# Tuning a minibinder against a bacterial head fiber protein

The target is a head fiber protein from a bacterial source, possibly just one domain of it. The binding site combines a helix rich in hydrophobic side chains with the long loop before it and the tail after it.

Target sequence: MATEETLGGVKATAAGEGDTVEVKIGEDGKLYAPAYPTDATESVSGLVKMAVNQADSIAEDTATLVTDFNALLAKLKAAGLMAADEE

Starting 92-residue minibinder: SPELDAEAEALANAFTDEDVEVAAASAAKGNPKPLIKLVKKVTKAINKLLKKLSKANGGSDVPKVSPKQFRALLKQVKIAQKLHKVLVKAAS

This is the structural model for those sequences.
């Protein structure tokens, strides 16, 4: 019996793999979840969409490499990384 | 994670505006090989940083990153944009 943060009458399933968001009990007895994370900025931690993996290029000339590099840039744009960079 | 921040910074700082300028000058003189190598290296560095961020977040497709990690990604993307302009010119 060690339930120093237990609120009576709360029933919950045991945490599983991936259940990582800690819920806290305020002094008012209410349960509080942390704010939902938002997109990353240069000053605030946040979410980044992963770009789809770009295969290593085997290009040996500039024209062929342009095609491979355009594919990489399109993936970065889809992840939202280039719009922040075009200032 | 200070360790991941340091890795991100190292990957982003591996390439500079001067590296791009040197590669561009070589391509303008008829030797595009340094430019081709630099584009490939930057591509690999971007992929490597993204993989490290995903791994640090349990393989997530939407990892949470620190400001330092995000700035490192943005720095790599800025180098890539400069390289794209130079590469397109060299290919024309």
């Amino acid at each position: 019996m060690a339930t120093e943060e237990t609120l009576g009458g709360v029933k919950a399933t045991a945490a599983g793999e991936g259940d990582t968001v800690e819920v806290k009990i305020g002094e008012d007895g209410k349960l509080y979840a942390p704010a939902y994370p938002t997109d990353a900025t240069e000053s605030v931690s946040g979410l980044v969409k992963m770009a789809v993996n770009q295969a290593d290029s085997i290009a040996e000339d500039t024209a062929t490499l342009v095609t491979d590099f355009n594919a990489l840039l399109a993936k970065l744009k889809a992840a939202g990384l280039m719009a922040a960079d075009e200032e | 994670s200070p360790e991941l921040d340091a890795e991100a910074e190292a990957l982003a700082n591996a390439f500079t505006d001067e590296d791009v300028e040197v590669a561009a000058a070589s391509a303008a003189k008829g030797n595009p090989k340094p430019l081709i190598k630099l584009v490939k290296k930057v591509t690999k560095a971007i992929n490597k940083l993204l993989k490290k961020l995903s791994k640090a977040n349990g393989g997530s497709d939407v990892p949470k990153v620190s400001p330092k990690q995000f700035r490192a990604l943005l720095k790599q993307v800025k180098i890539a944009q400069k390289l794209h302009k130079v590469l397109v010119k060299a290919a024309s």

The binder's helices 3 and 4 lie against the target's helix, and the loop connecting them forms backbone hydrogen bonds with target G46, V48 and M50. Every mutation below is in the binder and is made on the best design so far. All structures, gains, losses and neutral results here are computed estimates, not measurements.

## Round 1: Q81R

Q81R, in helix 4, scores above the starting design and is kept. Glutamine and arginine both pack on target M82, so that contact doesn't explain the gain. A positive charge may suit the target's acidic tail, where D85 and E86 lie nearby.

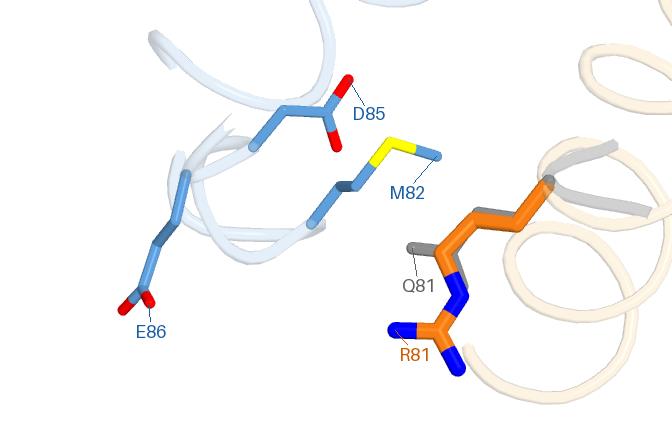
Q81R beside target M82, D85 and E86, with the old side chain gray, the new one orange and target residues blue. The close-ups each come from a single predicted structure, whose polar contacts are dashed; the text goes by what most predictions agree on, which may be fewer bonds.

## Round 2: R81V

R81V is predicted to be deleterious, so arginine stays. Valine only grazes target M82. This short, uncharged side chain probably lacks the reach the position needs.

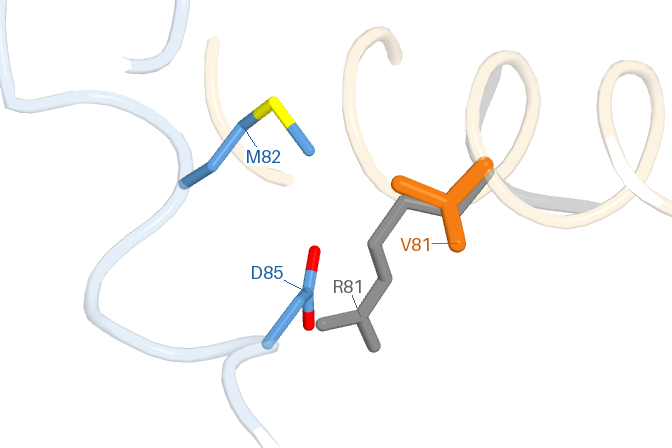
R81V near target M82 and D85.

## Round 3: H84M

H84M, in helix 4, gives a large predicted loss and is dropped. Histidine packs on target F69 and L73 and hydrogen-bonds to N70. Methionine touches all three plus V66, and binder A80 picks up F69, but the hydrogen bond disappears. Extra packing apparently cannot make up for leaving N70 without this polar partner.

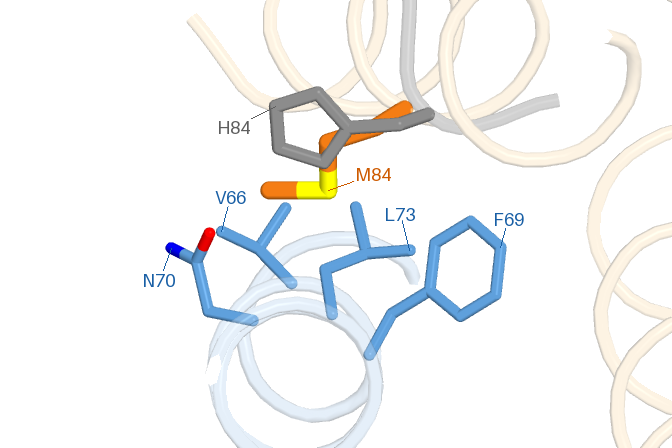
H84M among target V66, F69, N70 and L73.

## Round 4: V77I

V77I, in helix 4, is predicted to be neutral, and valine stays. Both side chains pack on target L81 and M82, so the added carbon finds no new partner. Elsewhere, binder I46 loses contact with target L76.

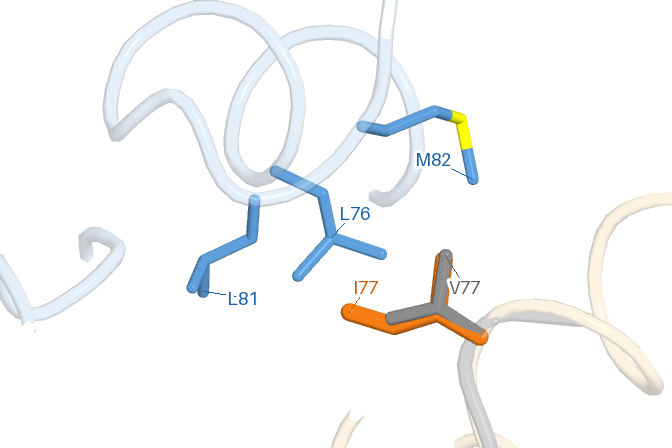
V77I near target L76, L81 and M82.

## Round 5: L74N

L74N, in helix 4, is a predicted gain and is carried forward. Leucine packs against target E42, whereas asparagine hydrogen-bonds to it. An amide is plausibly a better neighbor for glutamate than a hydrocarbon is.

Other contacts shift too: binder L50 gains target L81, binder V77 loses it, and binder K44 loses target D56.

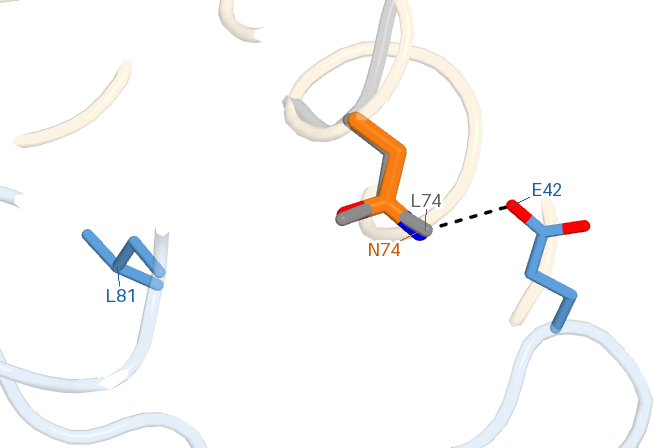
L74N with target E42 and L81.

## Round 6: K64V

K64V, in the connecting loop, scores level with the best design so far and is not kept. Lysine and valine both rest on target G46, suggesting that lysine's length and charge add little here.

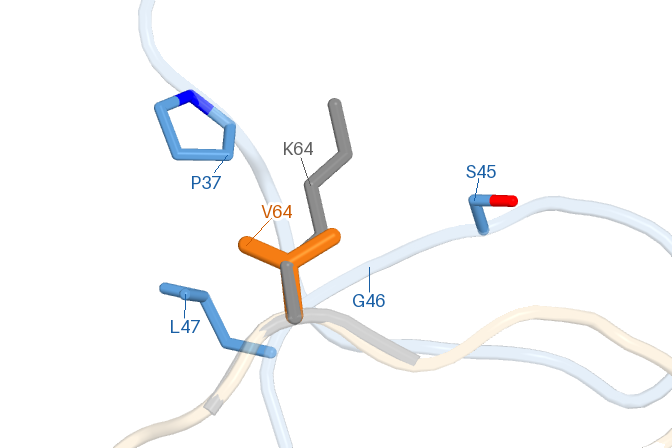
K64V near target P37, S45, G46 and L47.

## Round 7: P63F

The loop mutation P63F scores below the best design so far, so proline stays. Phenylalanine retains the backbone hydrogen bond to target V48 and the packing on M50, and also packs on V48.

Around it, binder V62 gains target L47, binder S54 loses target M50, and binder L73 trades target L81 for V48. Proline's ring restricts the backbone, so replacing it may loosen a useful loop shape.

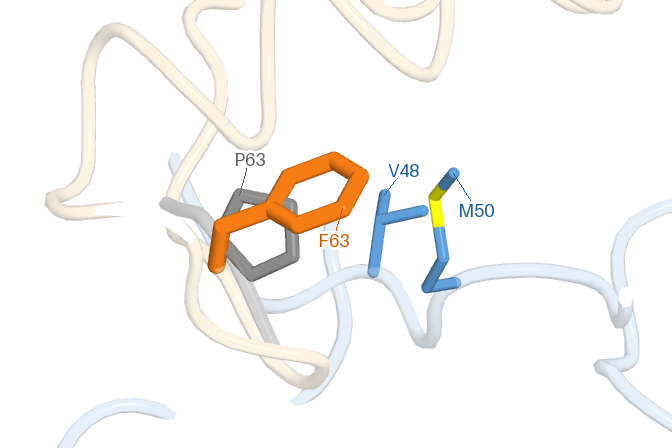
P63F against target V48 and M50.

## Round 8: S60T

S60T makes no appreciable predicted difference and is set aside. Either residue at this loop position barely reaches target M50, leaving the extra methyl group little to do.

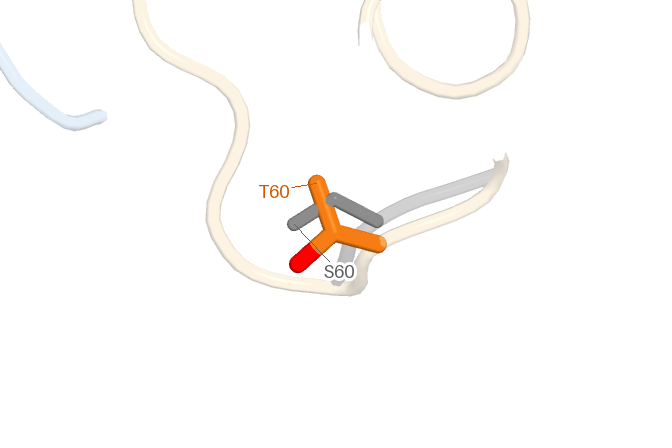
S60T, with no target residue close enough to be drawn.

## Round 9: H84N

H84N is predicted to be neutral, so histidine remains. Asparagine preserves both the packing on target F69 and L73 and the hydrogen bond to N70. Elsewhere, binder K44 and P63 pick up target D56 and V48, respectively. Together with H84M, this suggests that the hydrogen bond matters more than the ring.

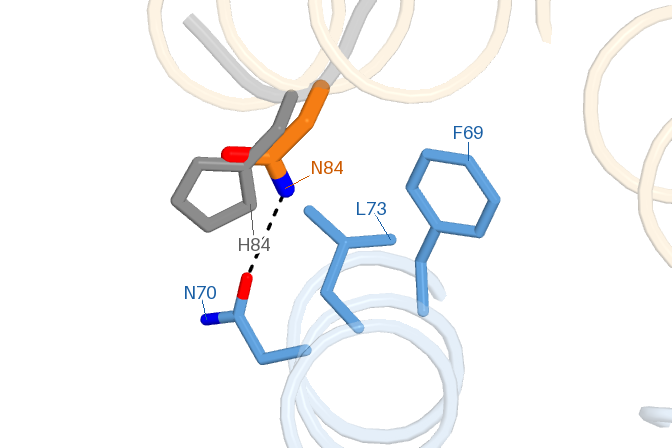
H84N beside target F69, N70 and L73.

## Round 10: D61S

D61S, in the loop, brings neither a predicted gain nor a loss and is not adopted. The hydrogen bond to target M50 runs between backbones, so serine makes it just as aspartate does. New contacts from binder V62 to target L47 and binder K64 to target S45 bring no evident benefit.

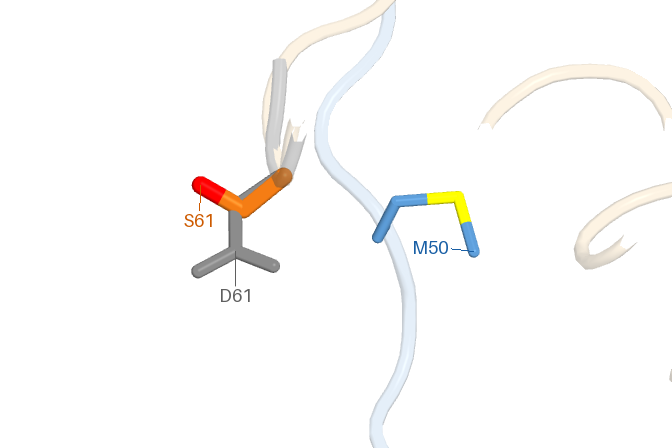
D61S next to target M50.

## Round 11: N47Q

N47Q, in helix 3, is predicted to be beneficial and joins the design. Both amides hydrogen-bond to the backbone of target Q54, but glutamine also packs on Q54 and L72. Its extra methylene seems to improve the fit while preserving the polar contact, even though binder L73 loses target L81.

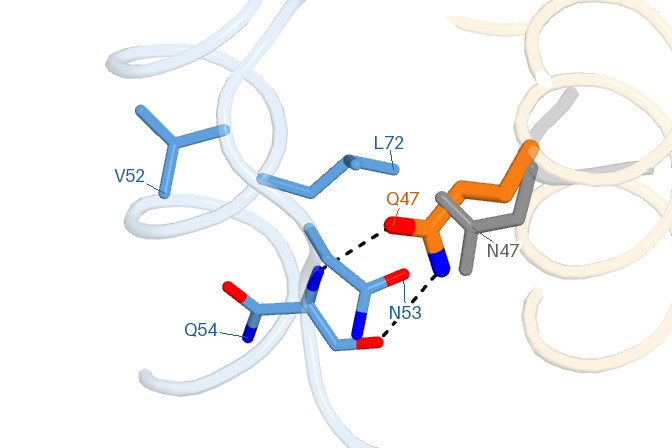
N47Q among target V52, N53, Q54 and L72.

## Round 12: V62I

The loop mutation V62I scores about the same as the best design so far, and valine stays. Valine packs on target K49, while isoleucine only brushes L47, V48 and K49. The extra bulk seems to find no pocket to fill.

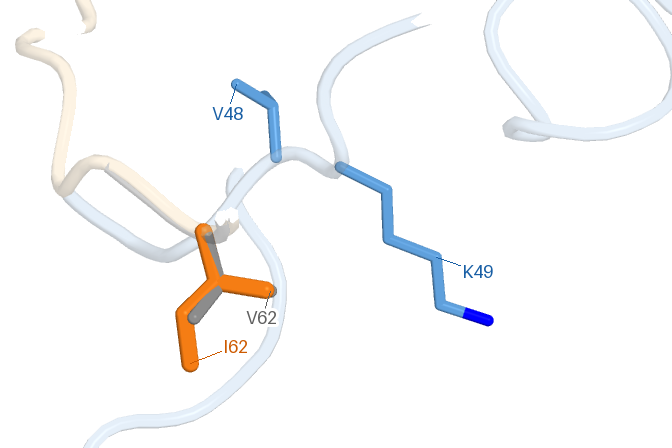
V62I near target V48 and K49.

## Round 13: D61I

D61I has a neutral predicted effect and is left out. Isoleucine keeps the backbone hydrogen bond to target M50 and adds packing on that residue. Acidic, polar and hydrophobic residues all fare alike here, which points to the backbone as the working part.

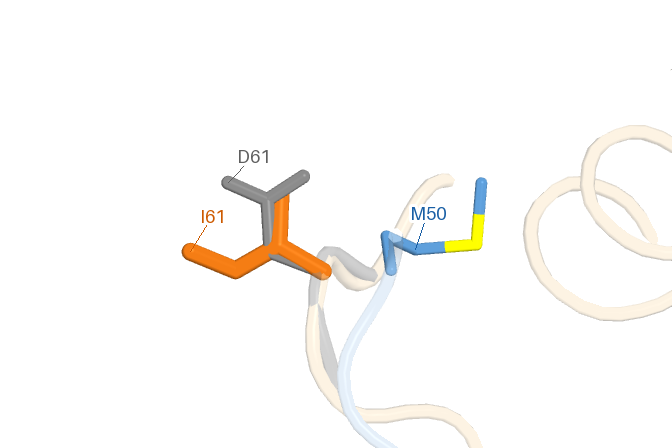
D61I next to target M50.

## Round 14: Q47K

Q47K scores on a par with the best design so far, so glutamine remains. Lysine keeps the hydrogen bond to the target Q54 backbone and forms a salt bridge with D56. However, it gives up packing on Q54 and L72, and binder I46 loses target L76. These changes may roughly cancel.

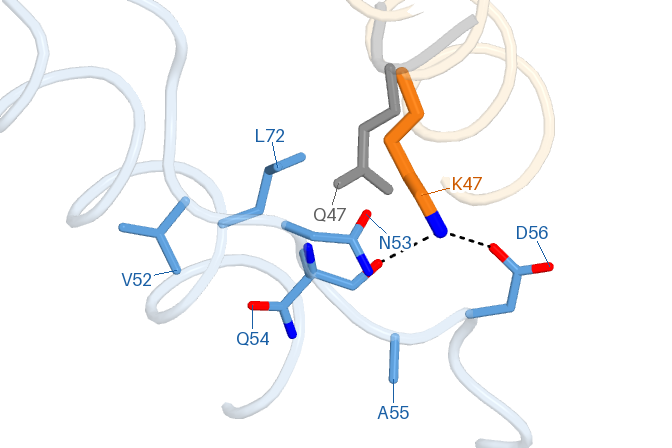
Q47K with target Q54, D56 and L72 among its neighbors.

## Round 15: V88R

V88R, in helix 4, is predicted to be neutral and is not retained. Valine packs on target V66, which arginine hardly touches. That contact therefore looks peripheral.

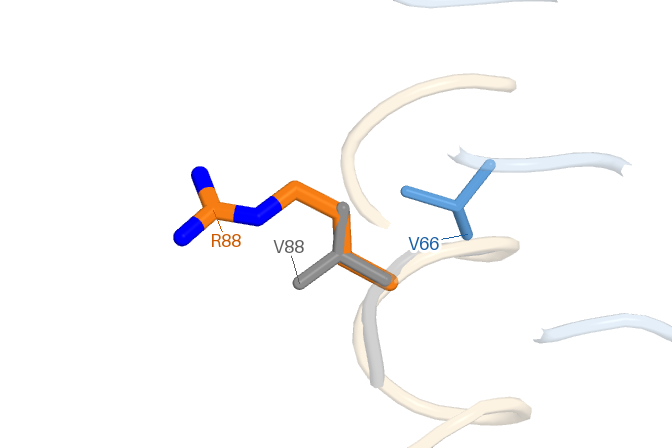
V88R beside target V66.

## Round 16: P63I

P63I scores far below the best design so far and is discarded. Like proline, isoleucine makes the backbone hydrogen bond to target V48 and packs on V48 and M50, and binder V62 gains target L47. The contacts don't explain the loss. As with P63F, the likely cost is giving up proline's hold on the loop's shape.

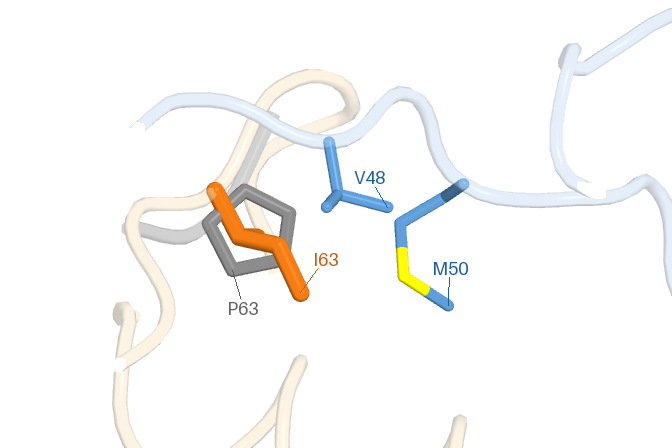
P63I against target V48 and M50.

## The best design

The best design overall carries Q81R, L74N and N47Q. It scores far above the start, and its interface is predicted with confidence. In this model, binder R81 also hydrogen-bonds to the backbone of target A83, although it sits near the like charge of target K77.

Final sequence: SPELDAEAEALANAFTDEDVEVAAASAAKGNPKPLIKLVKKVTKAIQKLLKKLSKANGGSDVPKVSPKQFRALNKQVKIARKLHKVLVKAAS

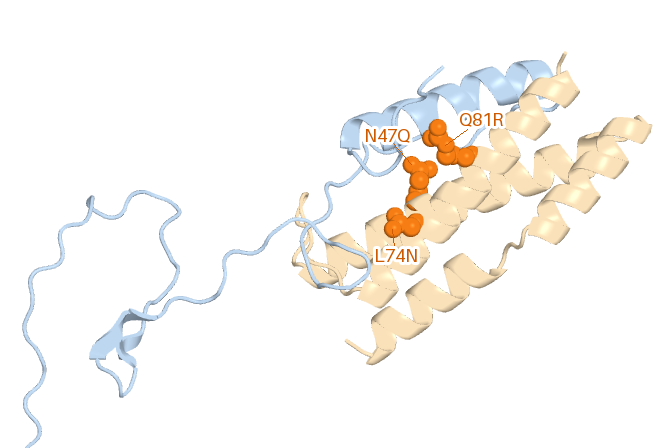
The final complex, with the target pale blue, the binder pale orange and the side chains that differ from the start as orange spheres.

## What this target wants

The models place hydrophobic side chains along the target's helix: binder I36, V39, L83 and L87 collectively cover target T62, L65, V66 and F69. Binder L50 packs on target M50, and binder F70 on target A40 to E42 and V48. These positions are never mutated, so their importance is inferred from contacts alone.

Around that core, the predictions favor well-placed polar groups. Binder position 84 suits histidine or asparagine, bonding to target N70, and position 74 suits asparagine, facing target E42. Position 47 suits glutamine or lysine, reaching the target Q54 backbone, and position 81 suits arginine, lying on target M82. In the binder's loop, they favor proline at 63, with backbone hydrogen bonds from 61, 63 and 65 maintained throughout.

The substitutions tried at binder positions 60, 61, 62, 64, 77 and 88 change little. The predictions argue against replacing P63, shortening R81 to valine, or trading the hydrogen bond at 84 for more hydrophobic contact.